# Fitting a nanobody to a GAF domain

How do you bind a surface where oily side chains sit right beside charges of both signs? Covering the oily parts releases water, which usually helps, but covering a charge is costly unless it receives a polar partner in return. That is the problem posed by our target, a GAF domain-containing protein from Gammaproteobacteria. Every structure and binding effect here is computed rather than measured, and may be mistaken.

Here is the target: MIAPDMPHNEAERLTVLRDLQLLDSESDKGFDRLTELATQIFDVPMSMITLIDEERQWFKSHQGLKVCETPRRISFCGHVVADGQPMVVNNALRDARFSDNPLVTGDPFIRFYAGYPLFVEPEACVGTLCLIGMLPRAFEETDMQRLKLLAAQAEELIQLHILRVQANQRDRA

And here is our starting binder, a nanobody: QLQLVESGGGLVQAGGSMRLSCAASRNIDAYEAGWHRQAPGKQRELVAKINIVRTSYADSVKGRFTISRDNTKNTVYLQMNSLKVEDTAVYYCAAEHVLIGKTYWGQGTQVTVSS

Predicted starting complex, target first:
């Protein structure tokens, strides 16, 4: 298993992430509807919006489950954040980074992963919109273009959240 | 599947200390692990939970019990200090998978605190 690298701007990235006030927040129907739509569009069993904190992957959306984080070191999404680029794993058993990962060798026996980075600012990747399957799968350029569009929607939901936080702070002044 | 085996229970005097261990049959990084207990005639209650970055405790044990884990041994610990007769129960290890929500339980270990 190869743990994700740290991006070169990690300190700045974490500051941006934490200023969002999304970590450890309540579930949000907007984010949940988007991940539910992604499962239907791509016919995959799981889709998530993840935030990559210093030591943890925290799930902003994962079908409403209350237990909502893993270590960053075992995450697939940590690699997307480290590179700032989308990642596709057609078969995790054939990828040296993941073939012995506990999410691959045990529950839920991940085989397919596709993740798209979420940027709040041009250089600050805070997390991903991702797709997970338990069977190997091809992922074509048209699939990637659809995932990119959904990731853009996730970024807009984050921006709306920022505006709401800022408005609430002004109202309390 | 995931198997959990508790050890370290037994008889202890009030005010004493005891350490429970829970050995997992495989890596549990993708699990939220915890300890529960069931006293005679009572419902099972959560005692402590641990993930990578967070721990939480029942109010009745805060400051006396400490949950920890050793990732190299796939083992979860419950250090119990300043034990009271009220702590007498069967203690169960639990692990809940963070992605699928499935919970696995150990068989339990008896802790008896005598005055």
């Amino acid at each position: 298993m190869i743990a994700p690298d740290m991006p070169h701007n990690e300190a700045e990235r974490l500051t941006v992430l934490r200023d969002l006030q999304l970590l450890d927040s309540e579930s949000d129907k907007g984010f949940d509807r988007l991940t539910e739509l992604a499962t239907q569009i791509f016919d995959v069993p799981m889709s998530m919006i993840t935030l990559i904190d210093e030591e943890r992957q925290w799930f902003k959306s994962h079908q409403g489950l209350k237990v909502c984080e893993t270590p960053r070191r075992i995450s697939f999404c940590g690699h997307v954040v480290a590179d700032g680029q989308p990642m596709v794993v057609n078969n995790a058993l054939r990828d040296a980074r993941f073939s012995d990962n506990p999410l691959v060798t045990g529950d839920p026996f991940i085989r397919f992963y596709a993740g798209y980075p979420l940027f709040v600012e041009p250089e600050a990747c805070v997390g991903t919109l991702c797709l997970i399957g338990m069977l190997p799968r091809a992922f074509e350029e048209t699939d990637m273009q659809r995932l990119k569009l959904l990731a853009a929607q996730a970024e807009e939901l984050i921006q709306l959240h920022i505006l709401r936080v800022q408005a609430n702070q002004r109202d309390r002044a | 599947q995931l198997q959990l085996v508790e050890s370290g229970g037994g008889l202890v005097q009030a005010g004493g200390s005891m350490r429970l261990s829970c050995a997992a049959s495989r890596n549990i990084d993708a699990y939220e692990a915890g300890w529960h207990r069931q006293a005679p005639g009572k419902q099972r209650e959560l005692v402590a939970k641990i993930n990578i970055v967070r721990t939480s405790y029942a109010d009745s044990v805060k400051g006396r019990f400490t949950i920890s884990r050793d990732n190299t041994k796939n083992t979860v610990y419950l250090q119990m200090n300043s034990l009271k007769v009220e702590d007498t129960a069967v203690y169960y290890c639990a692990a809940e998978h963070v992605l699928i929500g499935k919970t696995y339980w150990g068989q339990g270990t008896q802790v008896t605190v005598s005055s």

Residues are numbered sequentially along each chain, without an antibody numbering scheme. The nanobody reaches the target with all three of its binding loops, CDR1, CDR2 and CDR3. Each variant makes two mutations in the working design, meaning the best binder so far, and is compared with it.

## The CDR1 edge

We begin with R26Q and N27W, neighbours in CDR1. For this variant, the predicted binding affinity declines. In the starting binder, R26 hydrogen-bonds to the backbone of target T105, and N27 rests against target P102. With a shorter, neutral glutamine and a bulky tryptophan in their places, the binder cannot be positioned reliably, so we have no new contacts to interpret. We keep the starting design.

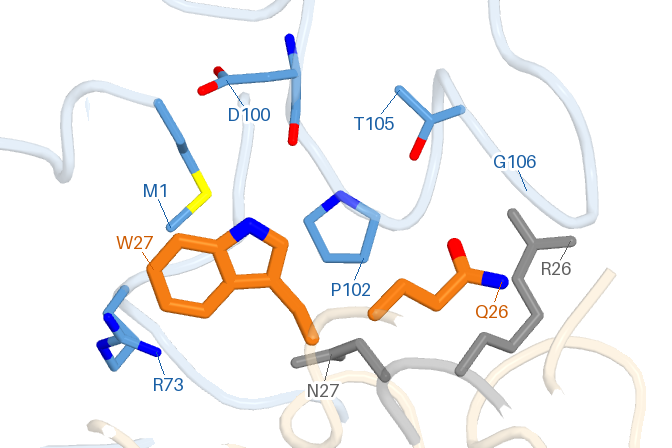
R26Q and N27W near target R73, P102 and T105, with old side chains in gray, new ones in orange and target residues in blue. Each close-up shows one of several predicted models, with close polar atoms joined by dashes; only those that persist from model to model count as bonds in the text.

Now take D29E and A33M, in the same loop. If the binder undergoes these mutations, its complex with the target is expected to form more readily. D29 makes a salt bridge with target R73 and lies against target P71 and I74. E29 retains the bridge and the I74 contact, and its extra carbon may let the charges meet more comfortably. Position 33 has no lasting contact as either alanine or methionine, although an indirect contribution is possible. Both mutations enter the working design.

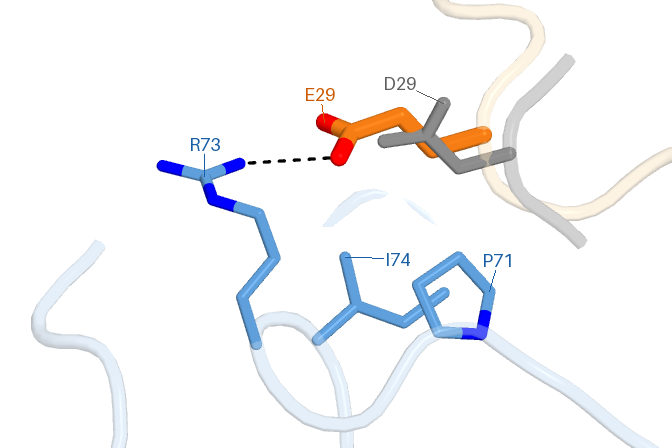
D29E beside target P71, R73 and I74.

## CDR3 and the loops around it

Next come R54H in CDR2 and L99F in CDR3. Together they are predicted to disfavor binding. R54 forms salt bridges with target D24 and E69, whereas histidine finds no steady partner. L99 sits among target M48, F59, L103 and P108, with its backbone hydrogen-bonded to target H62. Phenylalanine still finds hydrophobic company, including target M46, L65 and I110, but gives up M48, F59 and the hydrogen bond. The lost charge, the altered fit or both could be responsible, and we keep neither mutation.

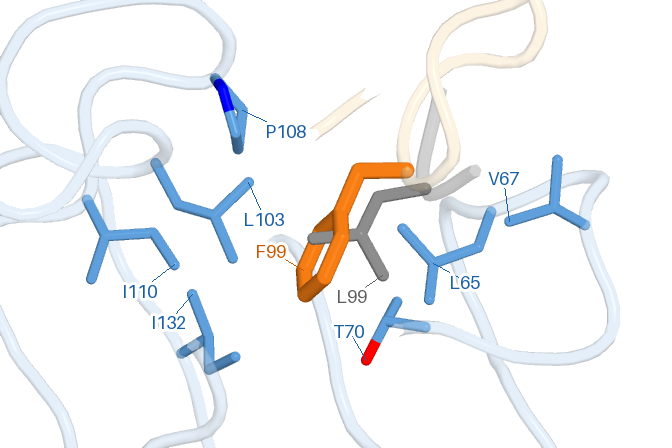
L99F among target L65, T70, L103, P108 and I110.

A30P in CDR1, paired with H97I in CDR3, leaves the nanobody a far weaker binder in the prediction. A30 only grazes target I74 and L103, while H97 lies against target D107 and hydrogen-bonds to its backbone. The variant has no dependable bound structure. Isoleucine's side chain cannot form that bond, and proline restricts the shape of a loop, so each is a plausible cause. The working design stands.

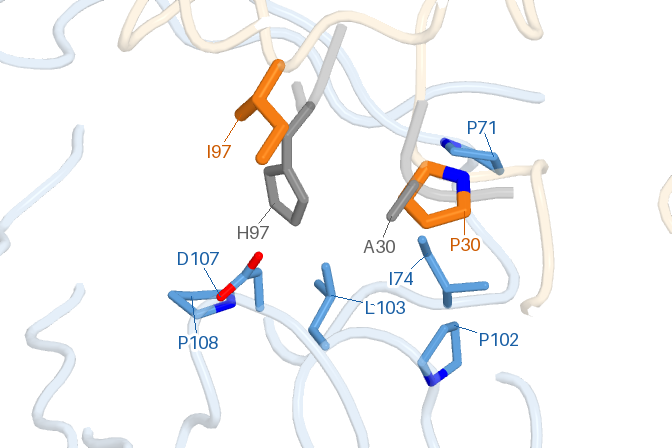
H97I and A30P, laid onto the earlier design's pose, near target I74, L103 and D107.

What about two exchanges between isomers in CDR3, L99I and I100L? The computed affinity falls. I99 still touches target L103 and P108 and adds L65, but it loses M48 and F59, and its backbone bonds to target K66 instead of H62. L100 keeps its predecessor's contact with target D107 and adds P108. Branching closer to the backbone may fit position 99 less well. Notice that isoleucine and phenylalanine give up the same partners, although neither is tested alone. We set this pair aside.

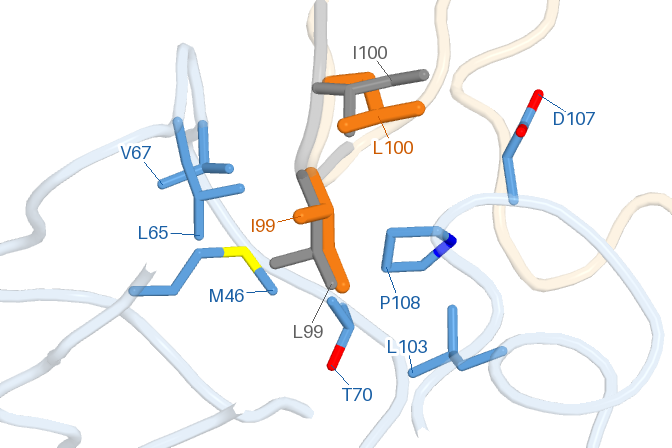
L99I and I100L with target L65, L103, D107 and P108.

## Around the target's R73 and D107

Back in CDR1, we combine R26Q with E29R. With these mutations, the complex is predicted to form much less readily. The working design has R26 bonded to the backbone of target T105 and E29 paired with target R73; the variant yields no trustworthy arrangement. Arginine at 29 would put positive charge against positive charge, a likely penalty. But R26Q has now appeared in two losing variants and may share the blame. Neither change stays.

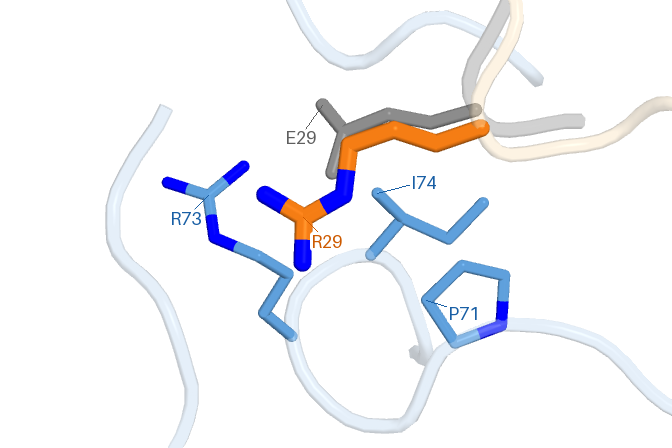
E29R, laid onto the earlier design's pose, beside target P71, R73 and I74.

E29Q in CDR1, together with I100W in CDR3, strongly disfavors binding as modelled. Again, the new contacts are too uncertain to describe. Glutamine has roughly the shape of glutamate but lacks the charge for a salt bridge with target R73. Tryptophan puts a large ring where I100 meets target D107. The result fits a need for an acid at 29, though crowding at 100 could also explain it. We retain E29 and I100.

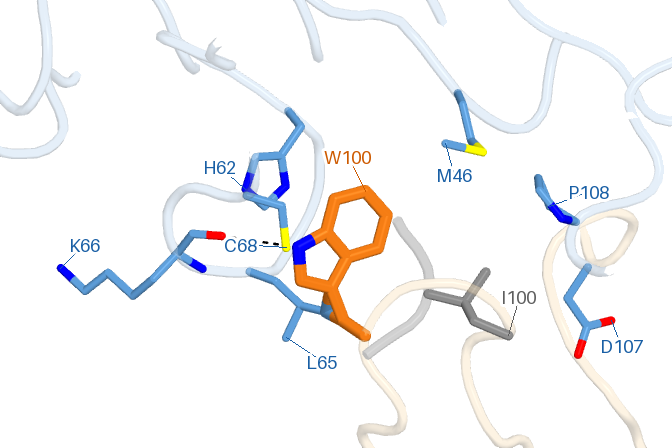
I100W with target H62, L65, D107 and P108.

Now consider A30L in CDR1 and V98N in CDR3. They leave us with a much weaker predicted binder. V98 lies along target V67, E69 and T70, and A30 sits just within reach of target I74 and L103. No convincing complex emerges after the change. Asparagine may be costly to bury where valine sits, and leucine may need more room than position 30 offers. Both are dropped.

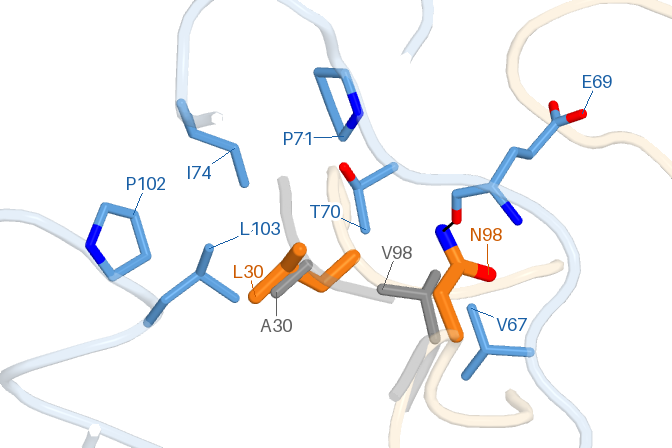
V98N and A30L near target V67, E69, T70, I74 and L103.

For the variant with H97N and G101L, both in CDR3, the modelled affinity declines. N97 does what histidine does, touching target D107 and bonding to its backbone. G101 brushes target L65, while L101 makes no consistent contact; elsewhere, binder A30 settles against target L103. These contacts do not really explain the decline. Perhaps the loop needs glycine's flexibility at 101. The working design is unchanged.

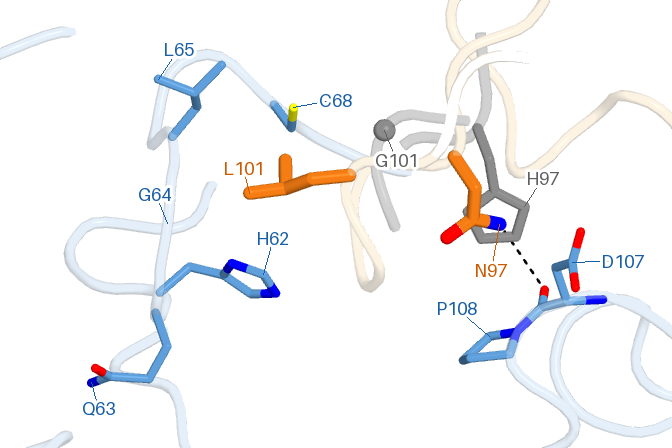
H97N and G101L near target H62, L65, D107 and P108.

## CDR2 and the strand around the target's E69

If the binder takes on N27I in CDR1 and R54T in CDR2, the complex is expected to form far less readily. N27 contacts target P102, and R54 pairs with target D24 and E69, despite the like charge of target R56 nearby. The variant cannot be placed with any assurance. Both replacements of R54 so far accompany a loss, which suggests that its charge matters, though each comes with another mutation. We keep N27 and R54.

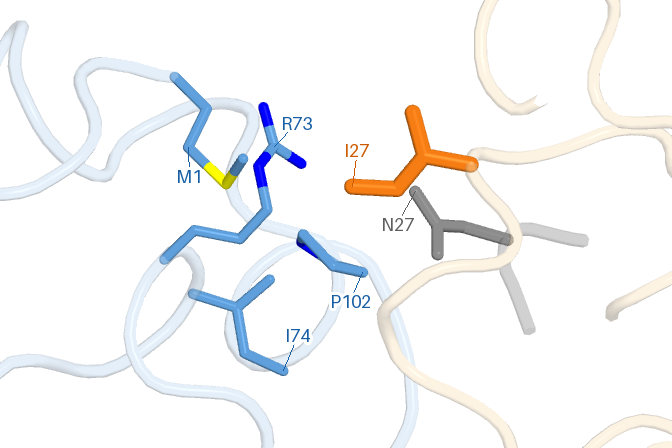
N27I near target R73, I74 and P102.

N51I in CDR2, with I100T in CDR3, has an essentially neutral influence on predicted binding. Position 51 trades a hydrogen bond to target E69 for simple packing, and T100 only skims target D107. Binder I52 gains contact with target R56, and L99 with target T70. Meanwhile, binder N27 lets go of target P102, V53 of target R56, and R54 of target D24. The gains and losses may cancel, and we do not carry the pair forward.

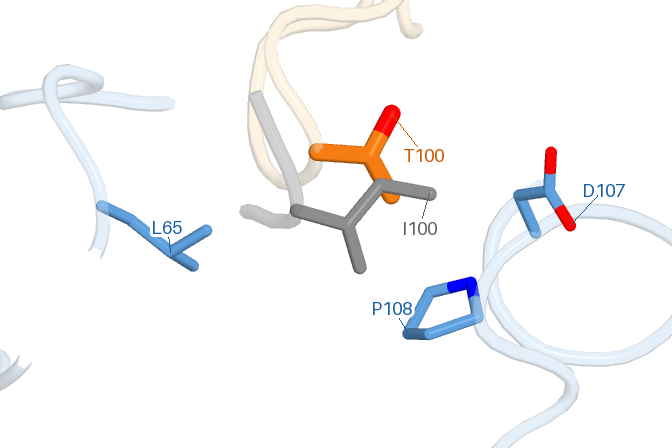
I100T beside target L65, D107 and P108.

I52V in CDR2, with H97N in CDR3, leaves the nanobody a stronger binder by prediction. I52 touches only target P71. The smaller valine also reaches target R56, E69 and T70, and the backbones of binder V52 and V53 both hydrogen-bond to E69. Removing a carbon apparently lets the loop draw closer. N97 preserves the contacts with target D107, so position 52 is the likelier source of the gain. Both mutations join the working design.

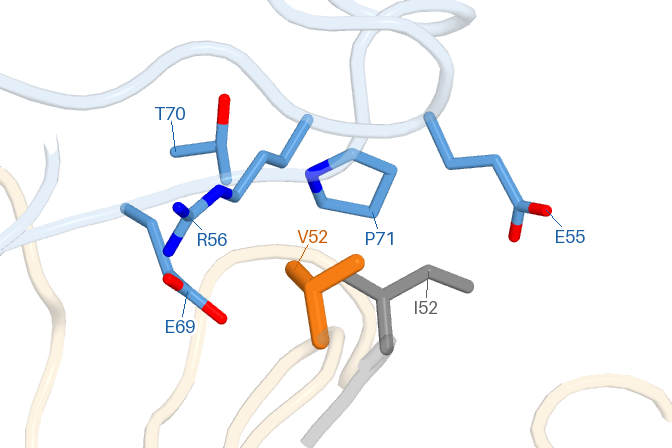
I52V against target R56, E69, T70 and P71.

From there we make V52I in CDR2 and E96L in CDR3. The predicted affinity drops sharply. Isoleucine still meets target E69, T70 and P71, but the R56 contact and the backbone bonds from binder positions 52 and 53 disappear. Binder I100 also leaves target D107, while A30 gains target L103. Extra bulk at 52 may hold the loop away. Position 96 has no stable target contact in either form, yet could affect the shape of CDR3. We stay with V52 and E96.

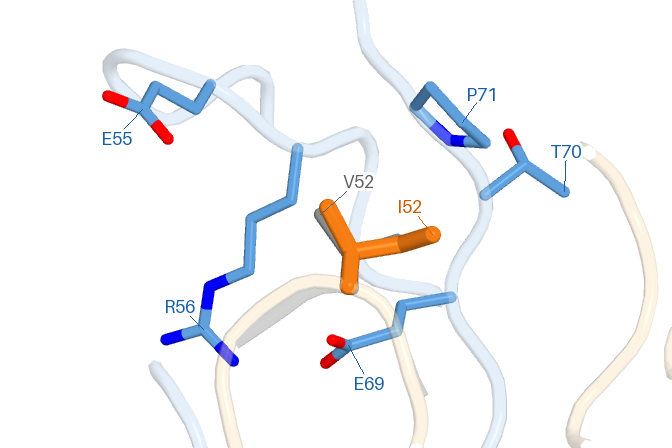
V52I with target R56, E69, T70 and P71.

## Across CDR2 and CDR3

Suppose the binder undergoes N51I and N97H. Its complex is predicted to form about as readily as before. Both residues at 51 lie against target E69, and both at 97 bond to the backbone of target D107. Binder V52 and V53 lose their backbone bonds to target E69, and V53 its contact with target R56. So those bonds seem dispensable, and we should be wary of using them to explain the previous results. We keep N51 and N97.

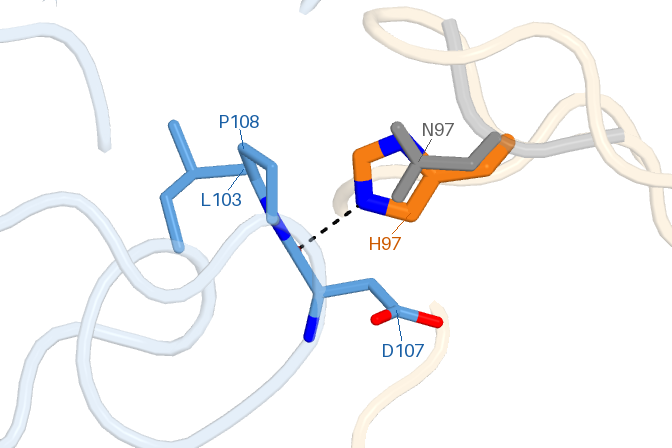
N97H beside target L103, D107 and P108.

V52G in CDR2, combined with I100T in CDR3, favors binding in the computed complex. Glycine gives up valine's packing and backbone bond, retaining only a light touch on target P71. At 100, contact moves from target D107 to P108. The wider interface shifts too: binder A30 gains target P102 and L103, V53 moves from target R56 to E55, and N27 and N51 stop packing against target P102 and E69, respectively. Since I100T appeared earlier in a neutral pair, we might infer that glycine lets the binder settle differently, but no variant isolates it. We carry both forward.

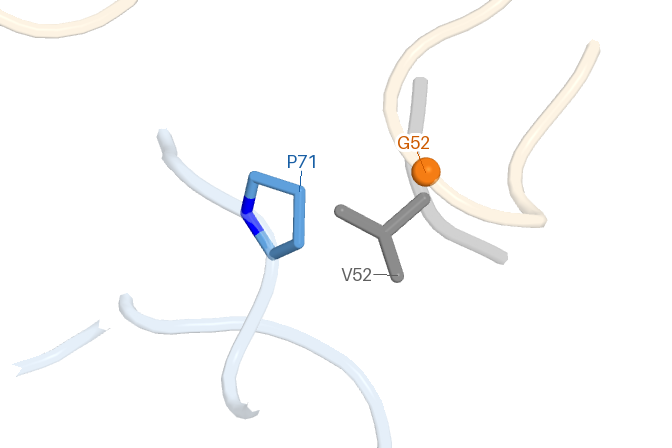
V52G near target P71, with the old binder laid onto the new pose.

V53Y in CDR2 and T100V in CDR3 leave a binder that is predicted to be far weaker. Tyrosine keeps valine's contact with target E55, and V100 touches target D107 as well as P108. Binder N27 regains target P102, while Y31 hydrogen-bonds to target D107 and N97 leans against it. However, binder L99 loses its backbone bond to target H62. That may signal a displaced CDR3, although the contacts hardly account for so large a decline. We keep V53 and T100.

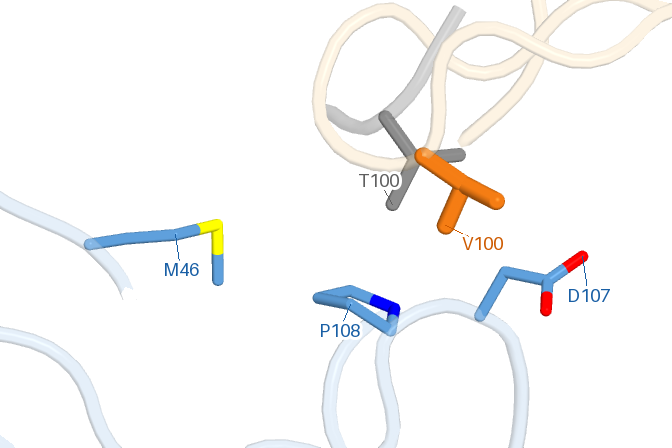
T100V near target M46, D107 and P108.

## The whole interface

The best design overall carries D29E, A33M, I52G, H97N and I100T. It ranks far above the start in predicted binding, and its interface is modelled with confidence.

Its sequence is: QLQLVESGGGLVQAGGSMRLSCAASRNIEAYEMGWHRQAPGKQRELVAKINGVRTSYADSVKGRFTISRDNTKNTVYLQMNSLKVEDTAVYYCAAENVLTGKTYWGQGTQVTVSS

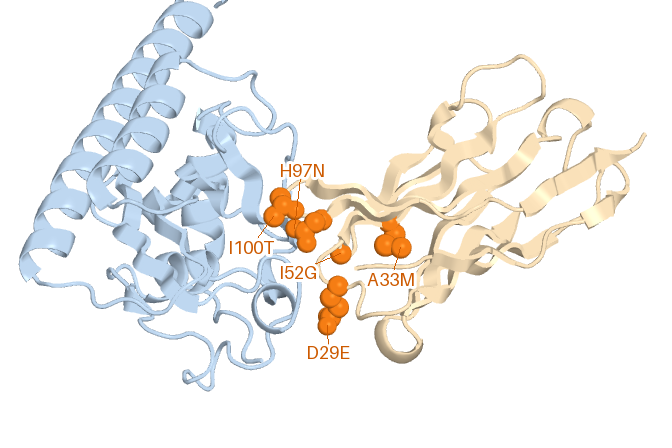
The final complex, with the target in pale blue, the binder in pale orange and side chains that differ from the start as orange spheres.

So what does this target want? Remembering that the mutations come in pairs, the predictions favor a hydrophobic anchor flanked by matched charges. The anchor is binder L99, nestled among target M48, F59, L103, P108 and I110, with its backbone bonded to H62 and its neighbour V98 against target T70. The charges are an acid at binder position 29, facing target R73, and an arginine at 54, facing target E69. Position 97 appears to need a hydrogen-bond donor for the backbone of target D107, and either asparagine or histidine serves.

Around these, the predictions favor compact binder residues: alanine at 30, glycine at 52 and 101, valine at 53 and threonine at 100. They disfavor variants that remove or reverse the paired charges, reshape the leucine anchor, or add bulk at those compact positions, even when the change brings new contacts.